Student: The target is a Methylobacterium protein of unassigned function, possibly just one domain of it: MMTAVNESGGRLLHNMAGRCTSAPLIDTAAKTLENHGYCDYVDADGDHVFEKWDYPVQPLGAVNEGTGEWIGGTGKFAGISGTMKIRSRRLNSLTDGAIQVVGEKLGSYSFTNAVASAKRD

The starting minibinder is: SELRAFFVYESGAEKMFVKPMDNDDGTWSAFMIQFDAKGLATITEVTLRGGELVDKKQVLTSYSEEELKAMSEDEVKALLN

This is the structural model for those sequences.
Amino acid sequence: MMTAVNESGGRLLHNMAGRCTSAPLIDTAAKTLENHGYCDYVDADGDHVFEKWDYPVQPLGAVNEGTGEWIGGTGKFAGISGTMKIRSRRLNSLTDGAIQVVGEKLGSYSFTNAVASAKRD
Amino acid sequence: SELRAFFVYESGAEKMFVKPMDNDDGTWSAFMIQFDAKGLATITEVTLRGGELVDKKQVLTSYSEEELKAMSEDEVKALLN
Repeated sequence: MMTAVNESGGRLLHNMAGRCTSAPLIDTAAKTLENHGYCDYVDADGDHVFEKWDYPVQPLGAVNEGTGEWIGGTGKFAGISGTMKIRSRRLNSLTDGAIQVVGEKLGSYSFTNAVASAKRD
Repeated sequence: SELRAFFVYESGAEKMFVKPMDNDDGTWSAFMIQFDAKGLATITEVTLRGGELVDKKQVLTSYSEEELKAMSEDEVKALLN
């Protein structure tokens, strides 16, 4: 489950709920992480935006770096495109097997429909 | 358009409750409850400024989901103090 706040004043990701899938690969011998997945974010109006994200093979650390791409959307997010840099850190959890991650997504986005873009900004 | 978003991701818990809060001082907080397979609840509150973790409060409790739902938000937050 993903929850986010957009500090840039736009509606993208701001108070949107995300359901994500991931395929992490941790190589304990090489001490590396690789991770890939998708997120489906929905706002209070029921409009969706879809992200593909990737962490390429890198040293396993407390802080890891990846990228995200807006691959589609519905309603006010239709026609979205853009990319992000993702920086995240895993928090220690008191519950065995539970994962908590905090981070940031920094990037840009645009829409192919000018009328819809004006309403979404 | 510019995007600068701060996020919390949680996984590996049976049930999760997440409430983001803008604190009006340049920080934001998230209040989270995760249940493990043994029925123990982890209650977490984190505060971030500009993508940096500036505070974390966390407690493990044996309250059930039903017991926690019967408590007010203030009563649940008091478990962190």

Where do they meet?

Tutor: The binder's first strand pairs through backbone hydrogen bonds with two target stretches, M1 to E7 and I99 to Y109. Other binder strands reach target V5, Q100 and the loop around L94. All structures and binding outcomes here are computed predictions, not assay results.

Student: Call the best design so far the parent. What do the binder substitutions R4→L and F7→N do?

Tutor: R4 lies against target L106, and F7 among target M2, A4 and I86. The pair is a predicted loss, with no reliable bound structure. Removing a ring from that hydrophobic patch may contribute, but neither substitution is isolated.

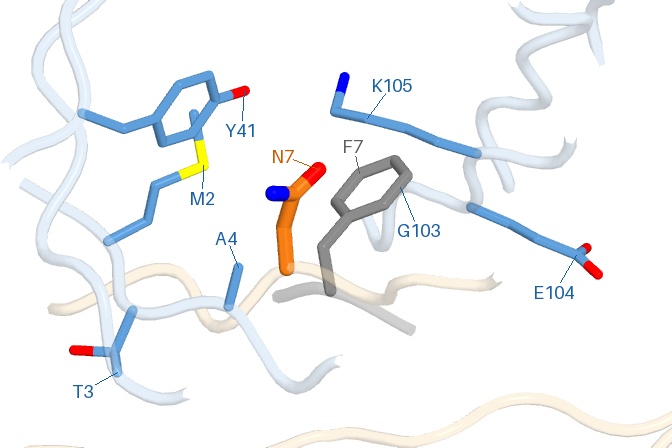
F7→N near target M2, A4 and K105, with the old side chain gray, the new one orange and target residues blue. The close-ups each come from a single predicted structure, whose polar contacts are dashed; some don't hold up in repeat predictions, and the text doesn't count them.

Student: What about L3→P, R4→N, F6→L and E52→D?

Tutor: L3 nestles among target L13, W70 and M84. R4 meets target L106, F6 meets target E7 and E104, and E52 grazes target R89. The set is predicted to be damaging, and its placement is uncertain. Proline lacks a backbone NH, so it could interrupt strand pairing.

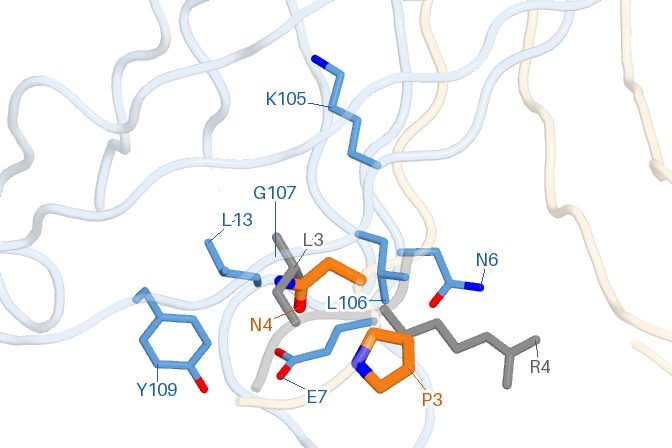
L3→P and R4→N near target L13, L106 and G107.

Student: And R4→V, F7→W, G12→Y and E52→L?

Tutor: R4, F7 and E52 sit as described, while loop residue G12 skims target G97 and A98. This round brings a large predicted loss. No dependable complex emerges, so crowding by the bigger rings is only a guess.

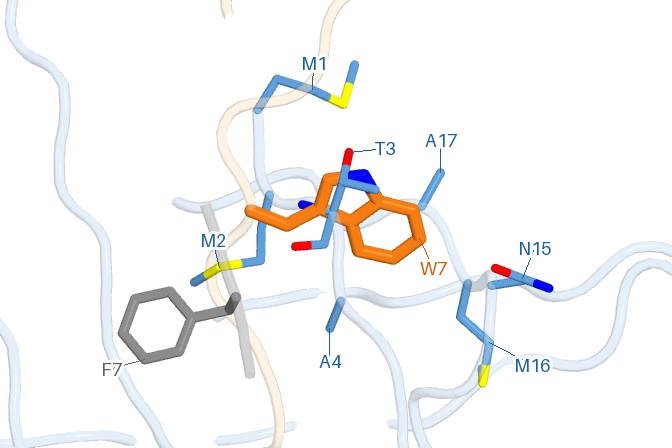
F7→W, overlaid on the parent's pose, near target M2, A4 and N15.

Student: How do S1→I and E2→K fare?

Tutor: At the start of the first strand, S1 pairs with target Y109, and E2 brushes target S8 and S108. They are predicted to be damaging together. Without a trustworthy structure, contacts cannot say why.

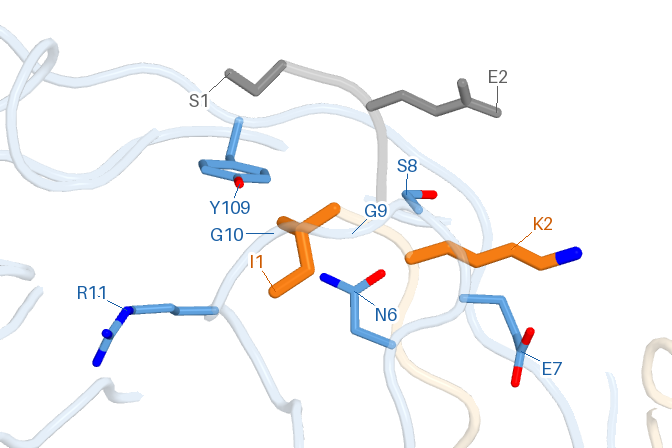
S1→I and E2→K, overlaid on the parent's pose, near target S8 and Y109.

Student: What happens with A5→Y and M32→Q?

Tutor: A5 rests against target L13, while M32, on the third strand, hardly reaches target Q100. The result is a predicted loss, with the binder's position unresolved. Tyrosine may be too large for the space alanine occupies.

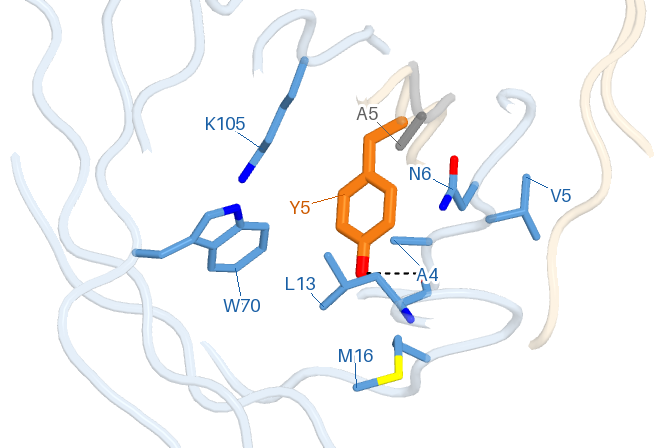
A5→Y near target L13, W70 and K105.

Student: And F6→I alone?

Tutor: F6 pairs with target V5 and leans on target E7 and E104. Isoleucine is predicted to be tolerated, leaving the parent unchanged. It loses the E104 contact but keeps the others, suggesting the ring is dispensable.

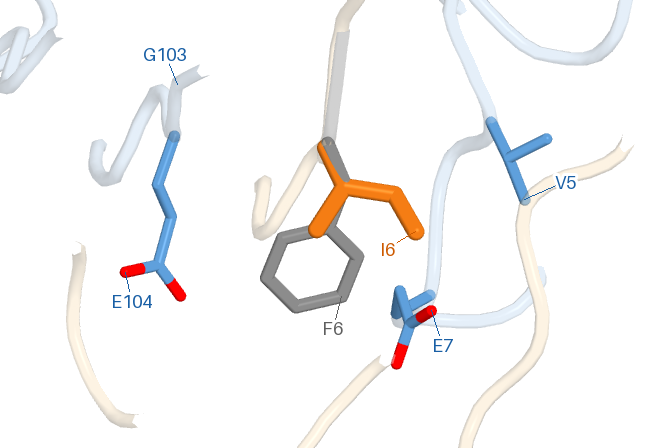
F6→I near target V5, E7 and E104.

Student: What does P20→I do?

Tutor: P20, on the second strand, touches target T3 and V5. This is a large predicted gain, and the variant becomes the parent. I20 also reaches target A4, while binder R4 gains a salt bridge and binder W28 a hydrogen bond, both with target E104. Beta-branched isoleucine probably suits a strand better than proline while covering the small target side chains.

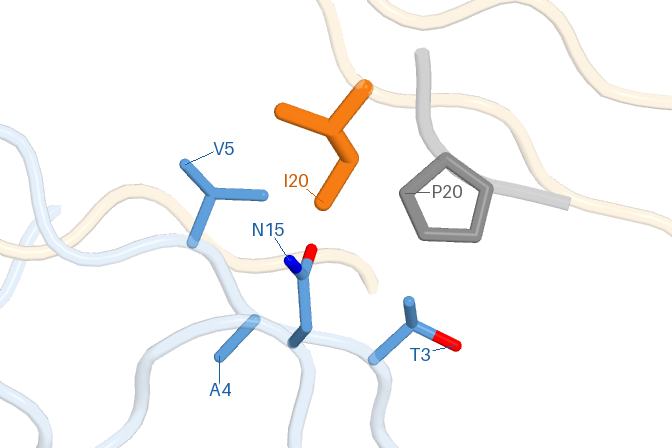
P20→I near target T3, A4 and V5.

Student: How about A13→Y with M16→S?

Tutor: Loop residue A13 grazes target A98, and M16 only lightly touches target M1. The pair is predicted to be advantageous, and both carry forward. Y13 hydrogen-bonds to target S93 and lies against target T95, A98 and Q100, while S16 has no lasting contact. Tyrosine's reach is a plausible reason, though its share is not isolated.

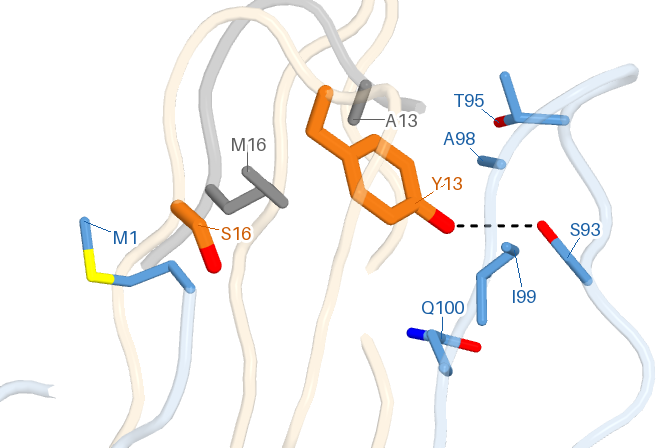
A13→Y and M16→S near target M1, S93, T95 and Q100.

Student: And D36→E, T44→Y, L48→Y and K56→R?

Tutor: D36 skims target T95, T44 hydrogen-bonds to target Q100, L48 meets target V102, and K56 bonds to the backbone of target N92. A large predicted loss follows, with no credible docking. All four side chains grow, possibly overfilling this face.

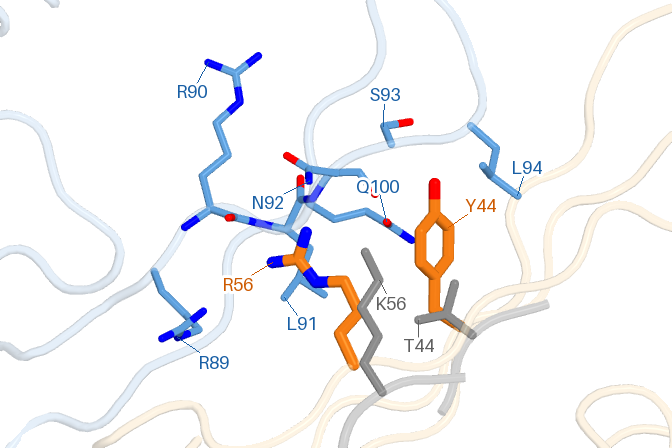
T44→Y and K56→R, overlaid on the parent's pose, near target N92, L94 and Q100.

Student: What of S11→V, Y13→M, I20→M and D36→K?

Tutor: S11 pairs with target I99, Y13 and I20 hold their new contacts, and D36 remains peripheral. The combination is predicted to be strongly damaging. Packing at these positions largely persists, but M13 lacks the bond to target S93, and binder W28 leaves target E104. Either could matter.

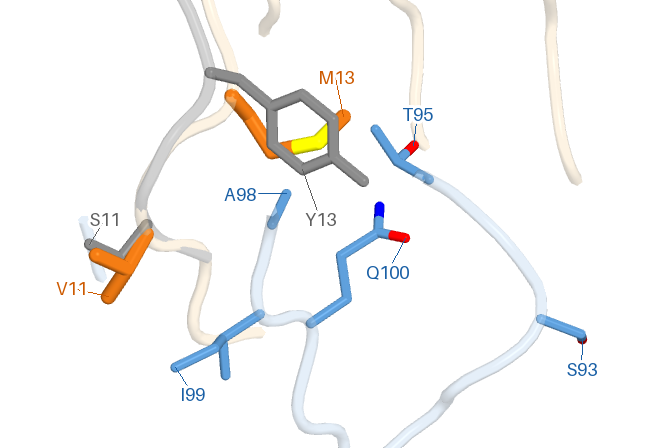
Y13→M and S11→V near target S93, T95 and I99.

Student: What about F6→K with Q58→R?

Tutor: F6 lies beside target E7 and E104, while Q58, on the fifth strand, touches target L94 and hydrogen-bonds to target Q100. The predicted effect is neutral, so the parent stays. K6 forms a salt bridge with target E7, while R58 makes only glancing contact. The effects may cancel, or both may be small.

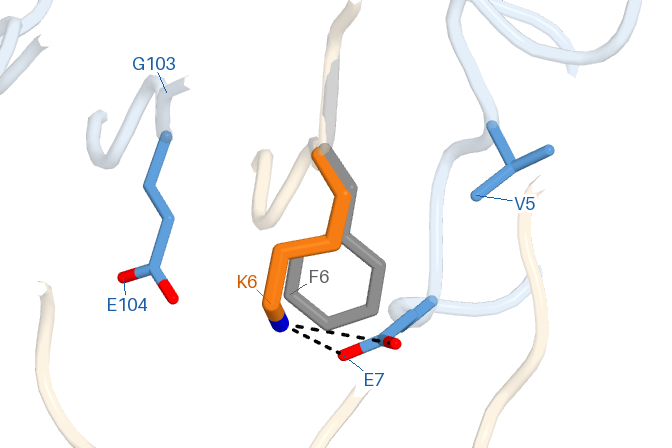
F6→K near target V5, E7 and E104.

Student: And E10→N alone?

Tutor: E10 ends the first strand, pairing with target M1. The substitution gives a large predicted loss. N10 keeps that pairing and hydrogen-bonds to target Q100, but binder Q34 loses its bond there, and binder Y13 leaves target S93 and T95. Asparagine may disturb this parent's polar network.

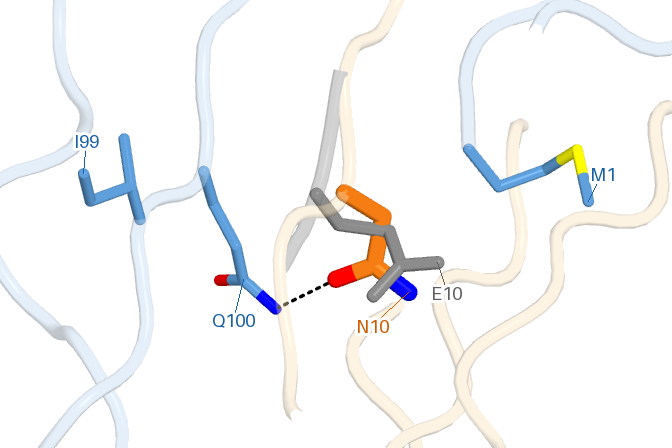
E10→N near target M1, I99 and Q100.

Student: Suppose E10→N comes with Y13→A, V46→L and V54→I?

Tutor: E10 and Y13 sit as before, V46 touches target L91, and V54 has no stable partner. This is predicted to be very damaging. N10 keeps its backbone pairing, but A13, L46 and I54 make no lasting contact, so lost packing may contribute.

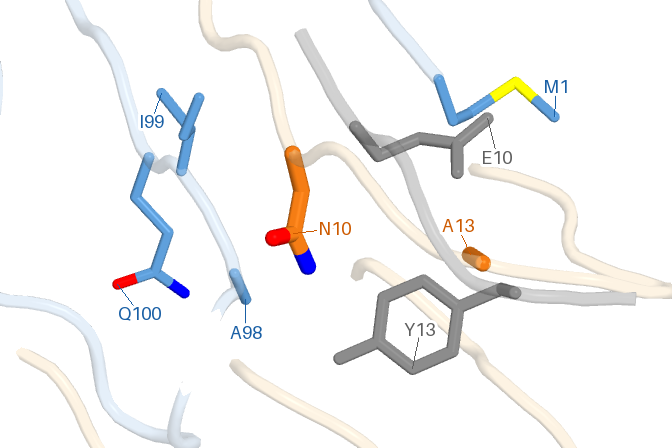
Y13→A and E10→N near target M1, A98 and Q100, with the parent overlaid on the new pose.

Student: And S1→Q with E10→N?

Tutor: The old residues pair with target Y109 and M1, respectively. The predicted loss is large. Q1 adds a hydrogen bond to target Y109, but binder Y13 again leaves target S93 and T95, consistent with the disturbance from E10→N alone.

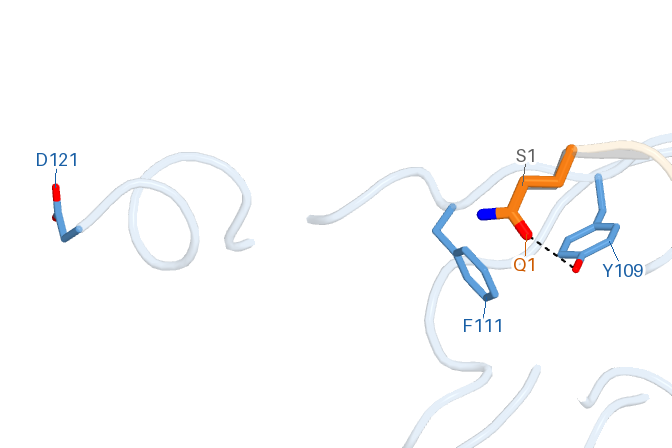
S1→Q near target Y109, F111 and D121.

Student: What does W28→R do?

Tutor: W28, on the third strand, covers target G103 and hydrogen-bonds to target E104. Arginine is predicted to be highly damaging here. It forms a salt bridge with target E7, but binder R4 loses its bridge to target E104, and binder L3 and A5 lose some packing. The new charge pair apparently cannot compensate in this parent.

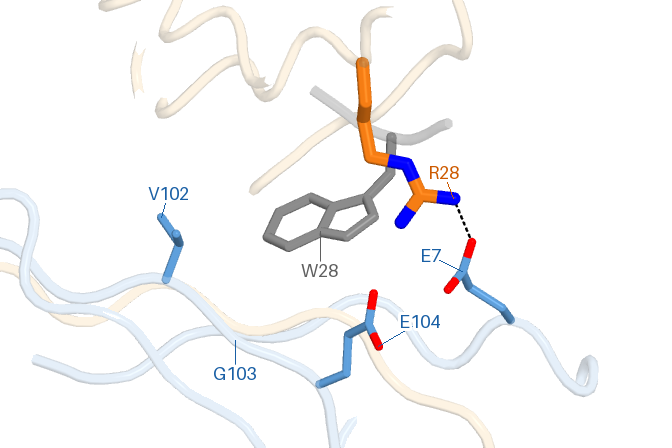
W28→R near target E7, G103 and E104.

Student: How about F7→D and Q58→M?

Tutor: F7 fills the patch at target M2, A4 and I86, and Q58 meets target L94 and Q100. They bring a large predicted loss, with no convincing bound arrangement. Burying a charge is probably costly, though methionine also gives up glutamine's hydrogen-bonding amide.

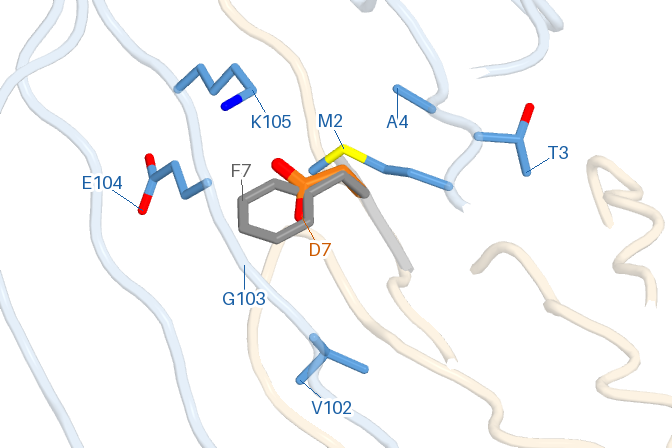
F7→D near target M2, A4 and G103.

Student: And E10→N, Y13→A, W28→R and K56→V together?

Tutor: E10 pairs with target M1, while Y13, W28 and K56 hydrogen-bond to target S93, E104 and N92, respectively. The combination is a predicted gain and becomes the parent. V56 settles against target L91 and V102, R28 bridges to target E7, N10 touches target Q100, and A13 now meets target M1.

E10→N and W28→R are each large predicted losses alone, so context matters. The binder may sit differently, helped by valine's hydrophobic contacts, but K56→V never appears alone and cannot take sole credit.

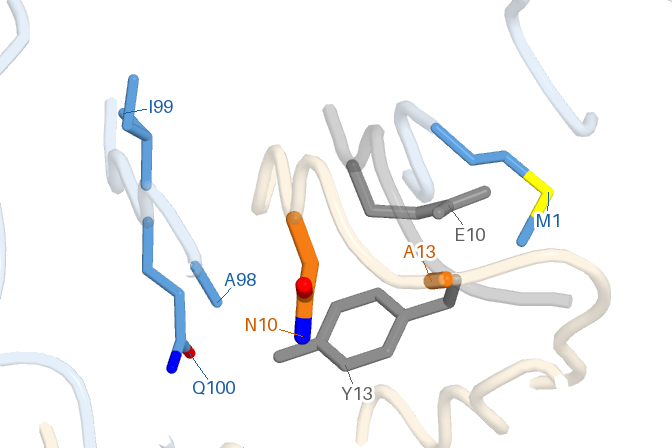
Y13→A and E10→N near target M1, I99 and Q100, with the previous binder overlaid on the new pose.

Student: Which design is best overall?

Tutor: That last one, a large predicted gain over the start, carrying E10→N, M16→S, P20→I, W28→R and K56→V: SELRAFFVYNSGAEKSFVKIMDNDDGTRSAFMIQFDAKGLATITEVTLRGGELVDVKQVLTSYSEEELKAMSEDEVKALLN

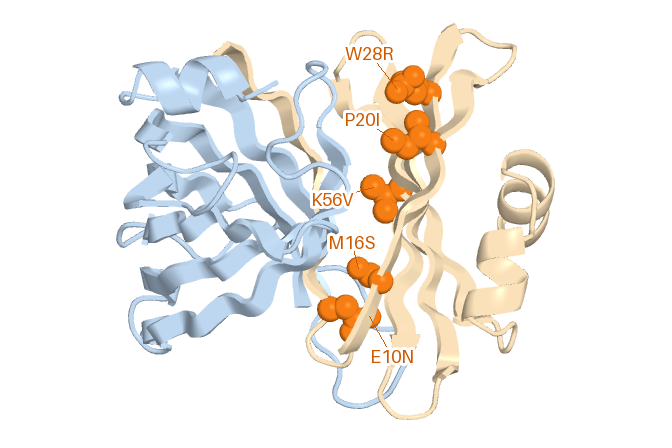
The final complex, with the target pale blue, the binder pale orange and side chains that differ from the start as orange spheres.

Student: So what does this target want from a binder?

Tutor: The predictions favor a first strand paired along both edges, with hydrophobic L3 against target W70 and M84, small A5 against target L13, and aromatic F7 against target M2 and I86. Those side-chain preferences come from contacts and grouped substitutions. Binder position 6 is more permissive, accepting isoleucine or, alongside Q58→R, lysine.

The clearest preference is isoleucine over proline at binder position 20, beside target V5. The predictions also favor hydrophobic V56 by target L91 and V102 and positive R28 by target E7, as a package with binder N10 and A13.

They disfavor N10 or R28 introduced alone, along with variants that put proline in the first strand, a polar residue at position 7, or bulky rings at positions 5, 44 and 48.